A binder for this site on a Nudix hydrolase family protein from the Bacillus cereus group faces two kinds of chemistry. The target's strands present polar backbone groups that need hydrogen-bond partners, while nearby aliphatic and aromatic side chains form an uneven, oily surface. A nanobody has to accommodate both in a single pose.

Target sequence: MENVMQVRVTGILIEDEKVLLVKQKVANRNWSLPGGRVENGETLEEAMIREMREETGLEVKVKKLLYVCDKPNALPSLLHITFLLERIEGEIMLPSNEFDHNPIHDVQMVPIKDLS

Starting nanobody: QVQLQESGGGLVQAGESLRLSCAASGGTFSNYVMGWFRQAPGKEREFVASITSSGDSFYAMDFVKGRFTISRDNSKNTLYLQMNSLKPEDTAVYYCAAGPEENRELFFLLAKYWGQGTQVTVSS

Here is the predicted structure of the unmutated complex.
């Protein structure tokens, strides 16, 4: 079986000098950008919109592609693409299956000043 | 309290190359994401590229064409930007910046320490 490159998308939503982040279930509680793997049959934008709906409850549109990340040591090979987003509608909601092995248990708009 | 000093700017002809350097002092270089921004006269400062201490590089989409390459040498506390096939629209002040590793994907928002800038002028 050949090693298949993974493609992952992450999204940056900024409102009122805050950025939308998600928190892992694990004890260290590191904030990260919402996102996930691109699945069969999806474009990059479709995956980004789906991940935002699933992880945050928000309906978003993609404003622009911000970054391509080159990760020389990833195994398997990984292409990371980050989008700038805009909220269309909705309010932040935790995923409905928070008791699954899903690592996300907190979703917040975090003041940018608190991240530096 | 890291201090950053750019060098390597100047006047060049279109199609030529320049390599910018940024020397870091004070603080621990390996604790930072390092990156480059540029600002042309009358325009907003724009993110060009960044690189983590482990070598993951991020390029703004306008810079993925391969003309510009970011690199760093952690043993020399130095960041580089190799700029090839320069065009008049690349004329700008280029700034070195440093920001936290914890939120590396947000470098364009979180860059905290800045150099004074180096002028790059590309004539046609």
């Amino acid at each position: 079986m050949e090693n298949v490159m993974q493609v992952r998308v992450t999204g940056i939503l900024i409102e009122d000098e805050k950025v939308l982040l998600v928190k892992q279930k694990v004890a260290n509680r590191n904030w990260s950008l919402p996102g996930g793997r691109v699945e069969n049959g999806e474009t990059l934008e479709e995956a980004m919109i789906r991940e935002m709906r699933e992880e945050t409850g928000l309906e978003v549109k993609v404003k622009k592609l911000l970054y391509v990340c080159d990760k020389p040591n990833a195994l398997p090979s990984l292409l990371h693409i980050t989008f700038l987003l805009e909220r269309i509608e909705g309010e932040i909601m935790l995923p409905s299956n928070e008791f699954d092995h899903n690592p996300i248990h907190d979703v917040q708009m975090v003041p940018i000043k608190d991240l530096s | 309290q890291v201090q950053l000093q750019e060098s390597g700017g100047g006047l060049v002809q279109a199609g030529e190359s320049l390599r910018l350097s940024c020397a870091a002092s004070g603080g621990t270089f390996s604790n930072y994401v390092m990156g480059w921004f540029r600002q042309a006269p009358g325009k907003e400062r724009e993110f060009v590229a960044s690189i983590t201490s482990s070598g993951d590089s991020f390029y703004a989409m306008d810079f993925v064409k391969g003309r510009f390459t970011i690199s760093r040498d952690n043993s020399k506390n130095t960041l580089y930007l190799q700029m090839n096939s320069l065009k008049p629209e690349d004329t700008a002040v280029y700034y070195c910046a440093a920001g936290p590793e914890e939120n590396r994907e947000l470098f364009f928002l979180l860059a905290k320490y800045w150099g004074q800038g180096t002028q790059v002028t590309v004539s046609s």

All structures and outcomes here are computed, not measured, and each binding change expresses how a structure prediction rates that variant's interface. Numbering is sequential along each chain and follows no antibody scheme.

In the starting complex, the nanobody's CDR2 loop runs along target residues Tyr67 to Lys71, and its CDR3 loop meets target Ile12, Val19, Leu33 and their neighbors. All replacements are in the nanobody. Each variant is built on and compared with the template, meaning the best design so far.

## Variant 1: positions 57 and 106

The replacements are serine 57 to phenylalanine and leucine 106 to serine. Ser57 shares a backbone hydrogen bond with target Asp70, and Leu106 rests against target Ile12 and Val19. The predicted effect is strongly negative. No reliable pose emerges, so lost hydrophobic contact at 106 and crowding at 57 are only possibilities.

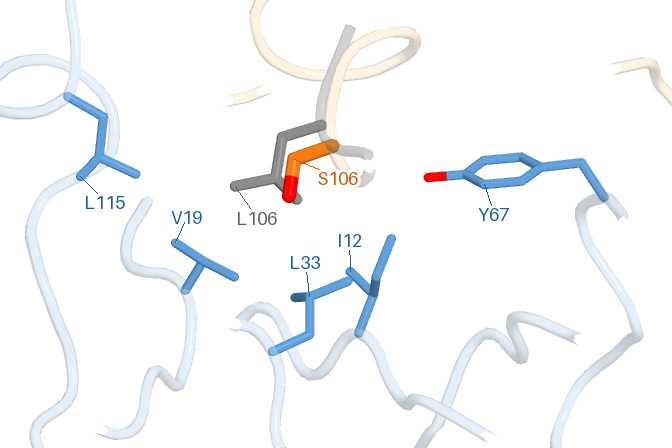
Leucine 106 to serine near target Ile12 and Val19, with the old side chain gray, the new one orange and target residues blue. The close-ups each come from a single predicted structure, whose polar contacts are dashed; the text follows the consensus of the predictions, so the two can differ.

## Variant 2: positions 105 and 111

This variant changes glutamate 105 to proline and alanine 111 to valine. Glu105 touches target Leu33, while Ala111 has no lasting partner. The pair is predicted to weaken binding. Pro105 keeps the Leu33 contact and adds a backbone hydrogen bond to target Tyr67, but nanobody Ser57 loses its bond to target Asp70. A stiffer loop may shift the pose.

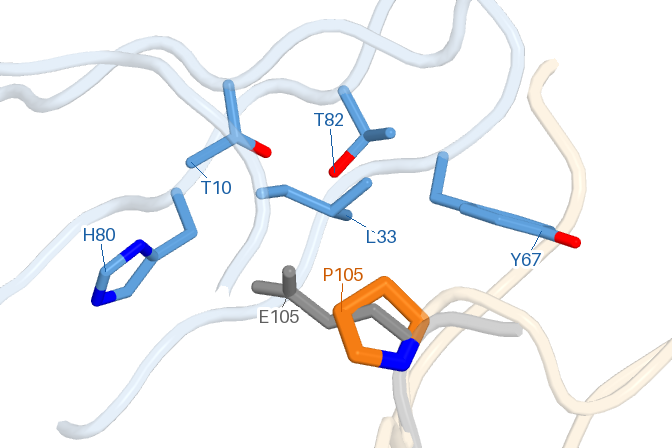
Glutamate 105 to proline beside target Leu33 and Tyr67.

## Variant 3: positions 56 and 108

Aspartate 56 to asparagine accompanies phenylalanine 108 to tryptophan. Asp56 forms a salt bridge with target Lys71, and Phe108 contacts target Ile12 and Tyr67. The variant ranks lower. Trp108 additionally reaches target Ile14 and Leu66, but neutral Asn56 cannot form the bridge, and nanobody Phe47 and Ser57 lose their contacts. These losses may outweigh the larger ring's reach.

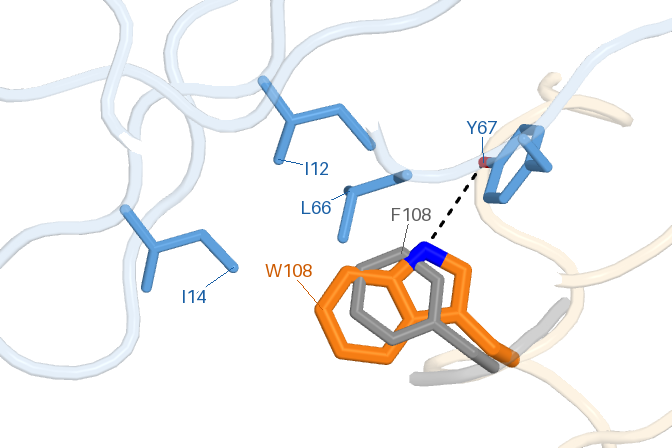
Phenylalanine 108 to tryptophan among target Ile12, Ile14, Leu66 and Tyr67.

## Variant 4: positions 56, 58 and 106

Here the replacements are aspartate 56 to alanine, phenylalanine 58 to leucine and leucine 106 to valine. Their target partners are Lys71 for Asp56, Tyr67 and Cys69 for Phe58, and Ile12 and Val19 for Leu106. The result is a much poorer predicted binder. Leu58 keeps its partners, but Val106 moves to target Leu33. The salt bridge and the backbone bonds to target Val68 and Asp70 disappear, suggesting that CDR2 loosens from the strand.

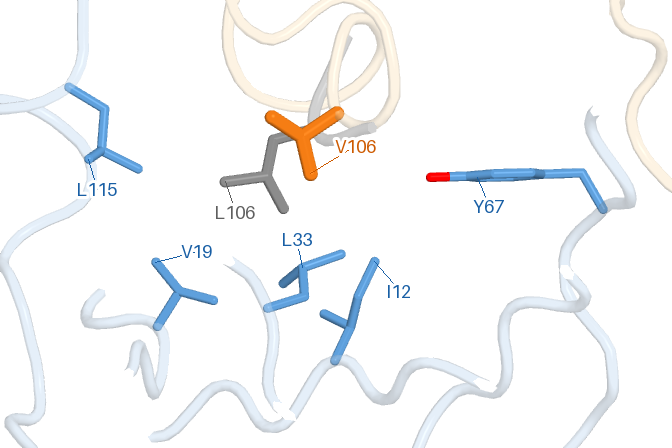
Leucine 106 to valine with target Ile12, Val19 and Leu33.

## Variant 5: positions 59 and 103

Tyrosine 59 to glutamine is paired with asparagine 103 to phenylalanine. Tyr59 bonds backbone to backbone with target Val68, and Asn103 grazes target Trp31 and Leu115. The variant ranks higher and becomes the template. Gln59 preserves the backbone bond, while Phe103 settles against target Leu21, Trp31 and Leu115. Covering this nonpolar patch may help, although the two replacements' effects cannot be separated.

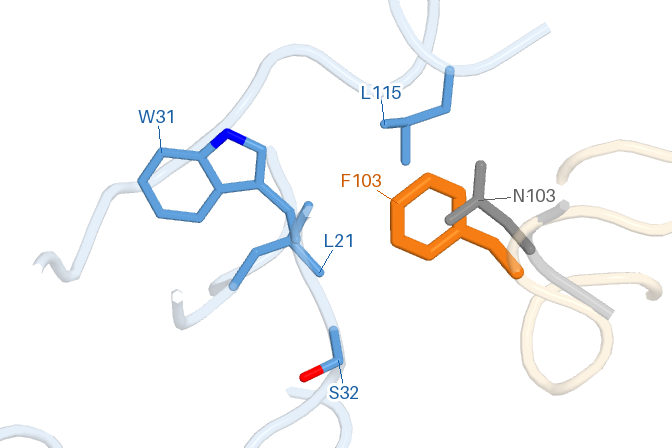
Asparagine 103 to phenylalanine near target Leu21, Trp31 and Leu115.

## Variant 6: positions 58, 103 and 105

The new template receives phenylalanine 58 to isoleucine, phenylalanine 103 to aspartate and glutamate 105 to phenylalanine. Phe58 touches target Tyr67 and Cys69, and Phe103 covers the Trp31 patch. Glu105 meets target Leu33 and now bonds through its backbone to Tyr67. The combination is predicted to destabilize the complex severely. Its pose is too uncertain to interpret, though a charge on the nonpolar patch could be costly.

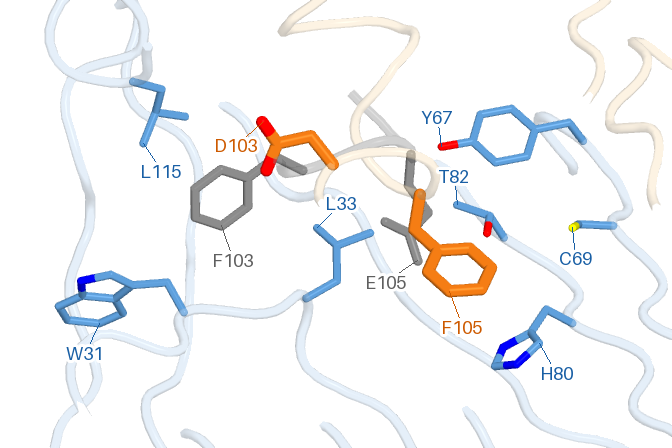
Glutamate 105 to phenylalanine and phenylalanine 103 to aspartate, with target Trp31, Leu33 and Tyr67.

## Variant 7: positions 103, 108 and 109

This variant combines phenylalanine 103 to lysine, phenylalanine 108 to proline and leucine 109 to valine. On the target, Phe103 covers the Trp31 patch, Phe108 meets Ile12 and Leu66, and Leu109 meets Ile14 and Ile112. Predicted binding is about the same, and the template stays. Lys103 only brushes the patch, Pro108 contacts target Leu66 and Tyr67, and Val109 retains Ile14. The lost contacts do not explain this tie, but neither ring appears indispensable.

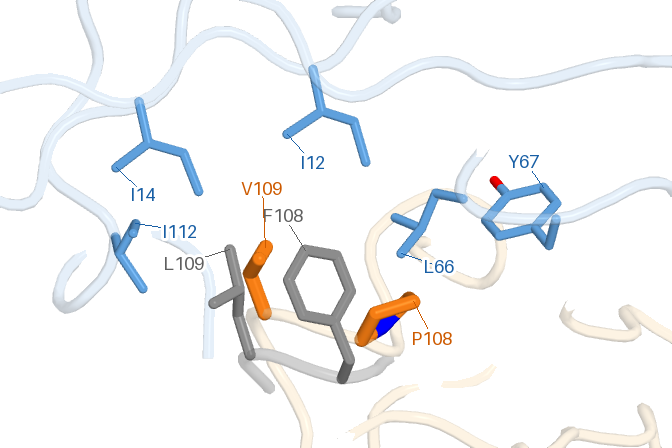
Phenylalanine 108 to proline and leucine 109 to valine, with target Ile14, Leu66 and Tyr67.

## Variant 8: positions 58, 105 and 106

The replacements are phenylalanine 58 to tyrosine, glutamate 105 to leucine and leucine 106 to valine. Phe58 and Glu105 both engage target Tyr67, while Leu106 spans target Ile12, Val19 and Leu33. The variant ranks far lower. Tyr58 keeps its partners and Leu105 gains some, but Val106 reaches only Ile12, and nanobody Met61 loses its backbone bond to target Leu66. Valine may be too short here.

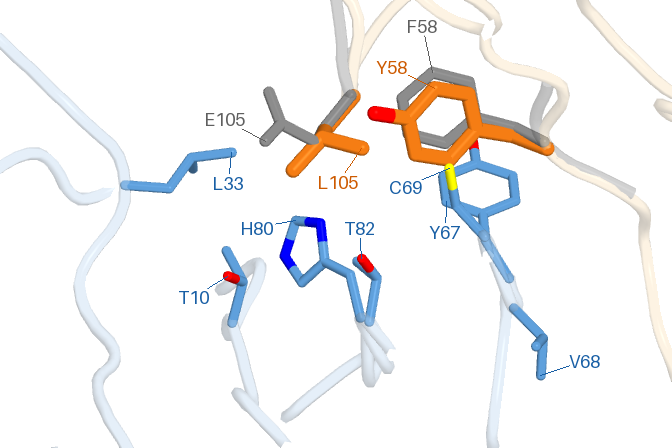
Glutamate 105 to leucine and phenylalanine 58 to tyrosine, with target Leu33, Tyr67 and Cys69.

## Variant 9: positions 102, 106 and 108

Glutamate 102 to aspartate joins leucine 106 to arginine and phenylalanine 108 to leucine. Glu102 has no regular partner, whereas Leu106 and Phe108 share target Ile12. Binding is predicted to weaken greatly, and the nanobody cannot be placed with confidence. One plausible cause is the cost of putting charged arginine among aliphatic side chains.

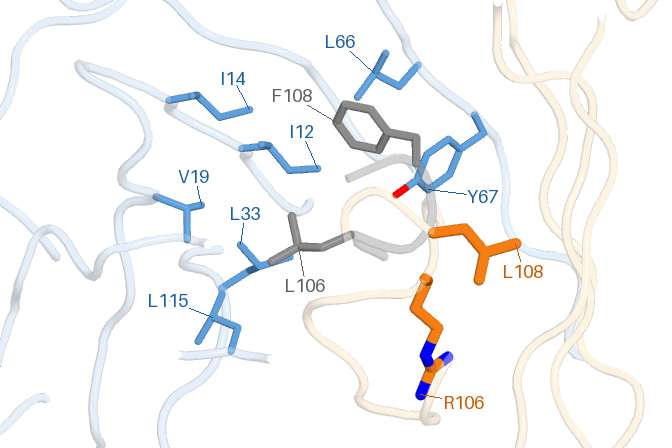
Leucine 106 to arginine and phenylalanine 108 to leucine, overlaid on the template's pose near target Ile12, Val19 and Leu66.

## Variant 10: positions 56 and 105

This variant changes aspartate 56 to glutamate and glutamate 105 to serine. Asp56 pairs with target Lys71, and Glu105 engages target Leu33 and Tyr67. The predicted effect is negative. The salt bridge and the backbone bond to Tyr67 survive, but Ser105 falls short of Leu33, and nanobody Met61 leaves Tyr67. Thinner packing may account for the decline.

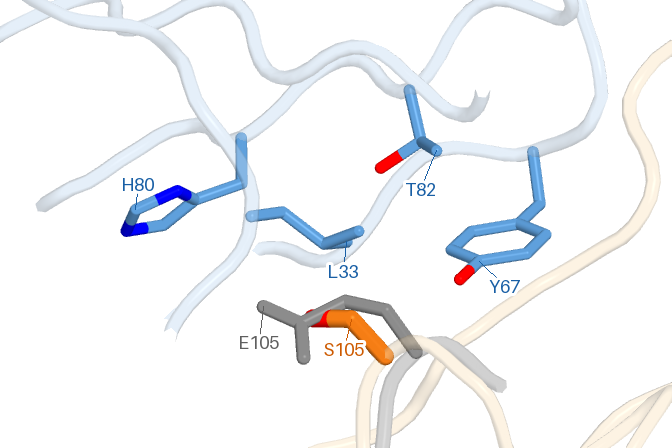
Glutamate 105 to serine beside target Leu33 and Tyr67.

## Variant 11: positions 102, 108 and 109

The replacements are glutamate 102 to glutamine, phenylalanine 108 to tyrosine and leucine 109 to tyrosine. Glu102 is unengaged, Phe108 meets target Ile12 and Leu66, and Leu109 meets target Ile14 and Ile112. The variant ranks roughly level with the template, which is retained. Gln102 and Tyr108 make only glancing contacts, while Tyr109 covers Ile12 and Ile14, perhaps compensating for its neighbor.

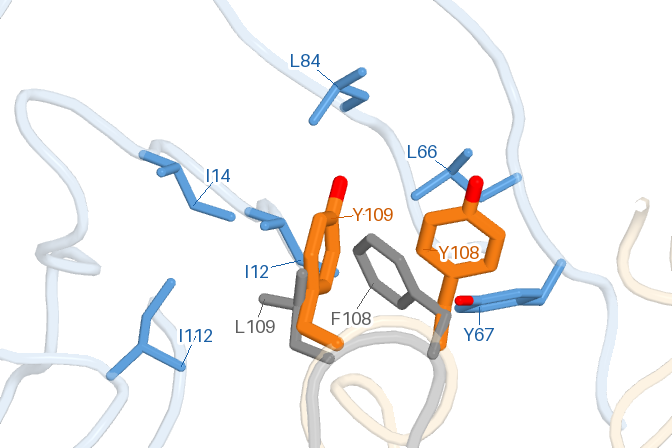
Leucine 109 to tyrosine and phenylalanine 108 to tyrosine, with target Ile12, Ile14 and Tyr67.

## Variant 12: positions 57, 105 and 106

Serine 57 to tyrosine comes with glutamate 105 to methionine and leucine 106 to lysine. Ser57 and Glu105 bond to target Asp70 and Tyr67 respectively, and Leu106 lies on target Ile12, Val19 and Leu33. This is a far poorer predicted binder, with no dependable pose. A charge at 106 is again a suspect, though it is not tested alone.

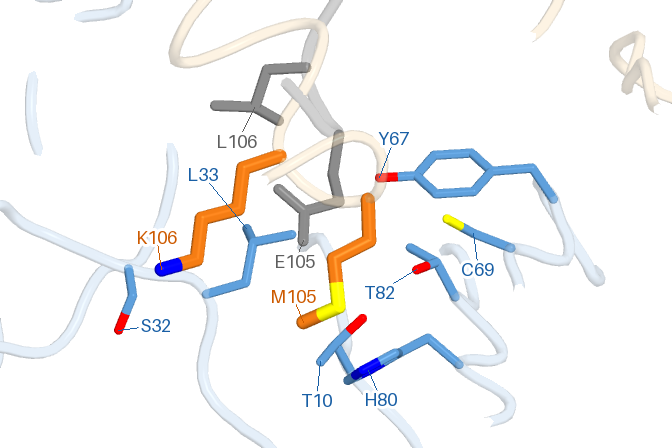
Glutamate 105 to methionine and leucine 106 to lysine, with target Leu33, Tyr67 and His80.

## Variant 13: positions 56, 58 and 110

This variant carries aspartate 56 to tyrosine, phenylalanine 58 to methionine and leucine 110 to valine. On the target, Asp56 pairs with Lys71, Phe58 touches Tyr67 and Cys69, and Leu110 touches Leu115. The set is predicted to destabilize the complex. Each position keeps its neighbors, but the salt bridge is gone and nanobody Phe103 leaves target Leu21 and Trp31. Either loss could matter.

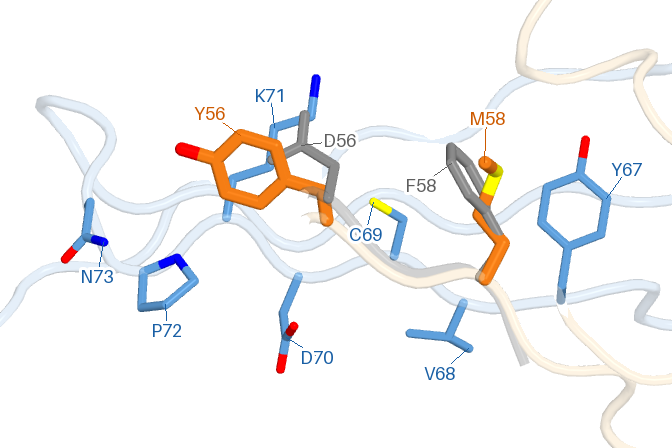
Aspartate 56 to tyrosine and phenylalanine 58 to methionine, with target Tyr67, Cys69 and Lys71.

## Variant 14: positions 57, 59 and 105

The replacements are serine 57 to alanine, glutamine 59 to isoleucine and glutamate 105 to tryptophan. The old residues make backbone bonds to target Asp70, Val68 and Tyr67 respectively, and Glu105 also touches target Leu33. The variant is predicted to strengthen binding and becomes the template.

Trp105 spreads across target Leu21, Trp31, Ser32 and Leu33, leaving nanobody Phe103 with target Leu115. The bonds to Val68 and Tyr67 persist, but the one to Asp70 lapses, as does a salt bridge from nanobody Asp62 to target Lys64. The broad indole ring may bury enough surface to offset these losses, although Ala57 and Ile59 could also contribute.

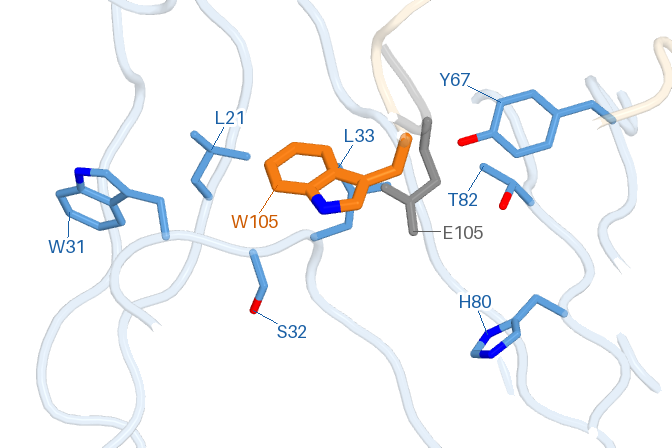
Glutamate 105 to tryptophan with target Leu21, Trp31, Ser32 and Leu33.

## Variant 15: positions 58 and 105

Phenylalanine 58 to threonine accompanies tryptophan 105 to phenylalanine. Phe58 contacts target Tyr67 and Cys69, and Trp105 covers the surface around target Trp31. The variant ranks lower. Thr58 keeps only Tyr67, and Phe105 turns toward target Cys69 and His80. A smaller ring may be unable to stand in for the indole, though the loss at 58 offers another explanation.

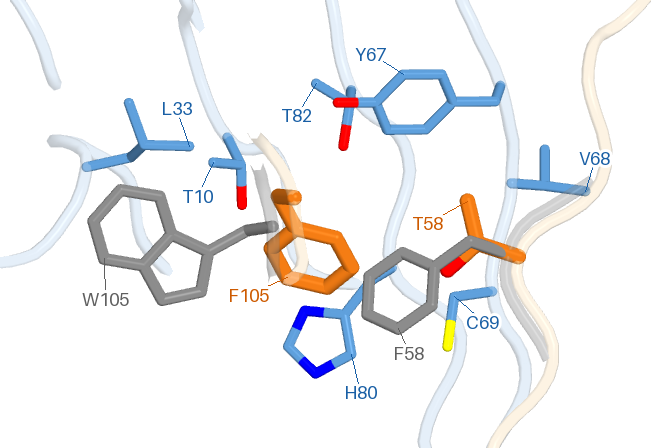
Tryptophan 105 to phenylalanine and phenylalanine 58 to threonine, with target Tyr67, Cys69 and His80.

## Variant 16: positions 106 and 109

This variant changes leucine 106 to phenylalanine and leucine 109 to isoleucine. Leu106 rests on target Ile12 and Val19, and Leu109 on target Ile14. The predicted effect is negative. Phe106 trades Ile12 for target Leu21 and Leu33, Ile109 shifts to target Ile112, and nanobody Trp105 leaves target Trp31 and Ser32. The adjacent rings may compete for space.

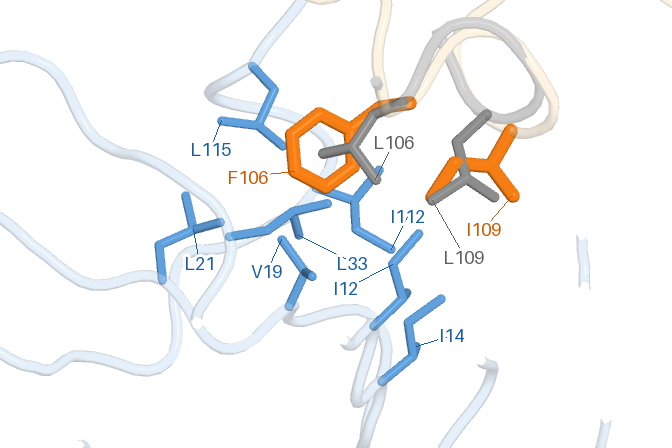
Leucine 106 to phenylalanine and leucine 109 to isoleucine, with target Val19, Leu21 and Ile112.

## Variant 17: positions 59, 105 and 106

Isoleucine 59 to phenylalanine joins tryptophan 105 to valine and leucine 106 to isoleucine. Ile59 bonds to target Val68, Trp105 covers the Trp31 patch, and Leu106 meets target Ile12 and Val19. A much poorer predicted binder results. Phe59 keeps its bond, but Val105 touches only target Leu33 and Thr82 and no longer bonds to Tyr67, while Ile106 exchanges Val19 for Leu33. Consecutive β-branched residues may distort the loop.

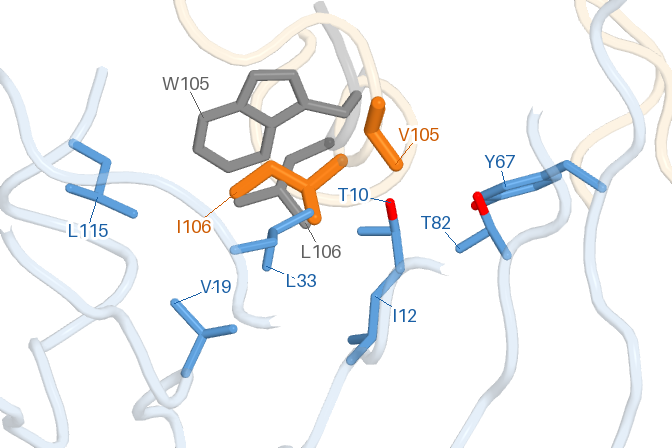
Tryptophan 105 to valine and leucine 106 to isoleucine, with target Ile12, Leu33 and Thr82.

## Variant 18: positions 59, 100 and 105

The replacements are isoleucine 59 to tyrosine, proline 100 to leucine and tryptophan 105 to glutamate. Ile59 bonds to target Val68, Pro100 has no consistent partner, and Trp105 covers the Trp31 patch. Binding is predicted to weaken. Tyr59 keeps its bond and Leu100 stays unengaged, but Glu105 retains only target Leu33. Nanobody Phe103 returns to target Leu21 and Trp31, apparently without making up the difference.

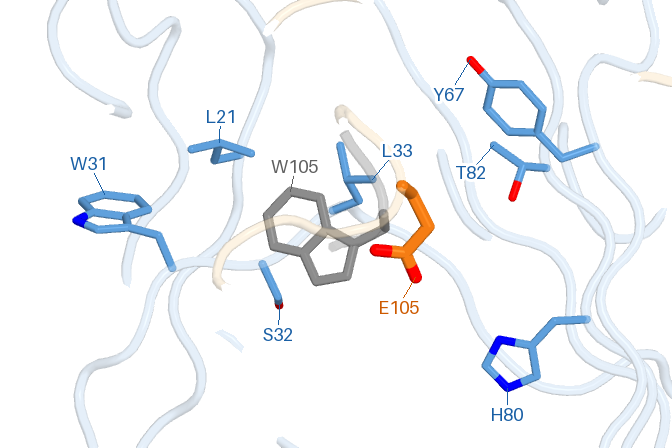
Tryptophan 105 to glutamate with target Leu21, Trp31 and Leu33.

The best design is variant 14, a far better predicted binder than the start, with a confidently modelled interface. It carries Phe103 from variant 5 together with Ala57, Ile59 and Trp105.

Final nanobody: QVQLQESGGGLVQAGESLRLSCAASGGTFSNYVMGWFRQAPGKEREFVASITSSGDAFIAMDFVKGRFTISRDNSKNTLYLQMNSLKPEDTAVYYCAAGPEEFRWLFFLLAKYWGQGTQVTVSS

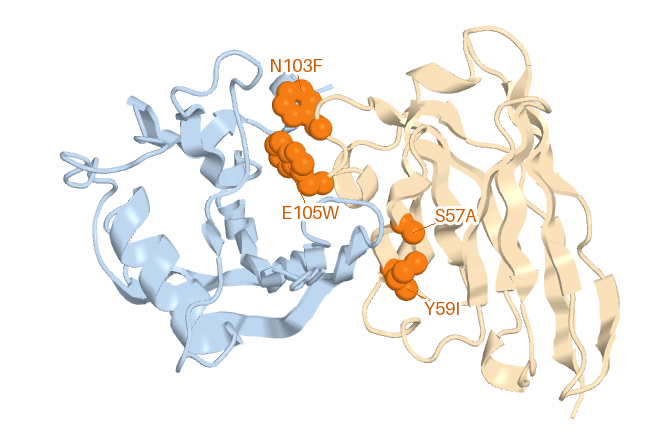
The final complex, with the target pale blue, the nanobody pale orange and side chains that differ from the start as orange spheres.

Because every variant combines replacements, preferences at single positions remain inferences. Along the target strand, the predictions favor backbone pairing from nanobody positions 59 and 61 to target Val68 and Leu66, and several side chains at 59 support that pairing. They also favor aspartate at 56 opposite target Lys71, and phenylalanine at 58 against target Tyr67 and Cys69.

On the hydrophobic surface, the predictions favor a broad tryptophan at nanobody position 105 and leucine at 106 against target Ile12 and Val19. Nonpolar residues at 103, 108, 109 and 110 complete the contact, with evident latitude at the first three. The changes to avoid are removing the charge at 56, shrinking 58 or 105, and above all replacing Leu106: every variant that does so ranks lower, whether the newcomer is polar, charged, β-branched or aromatic.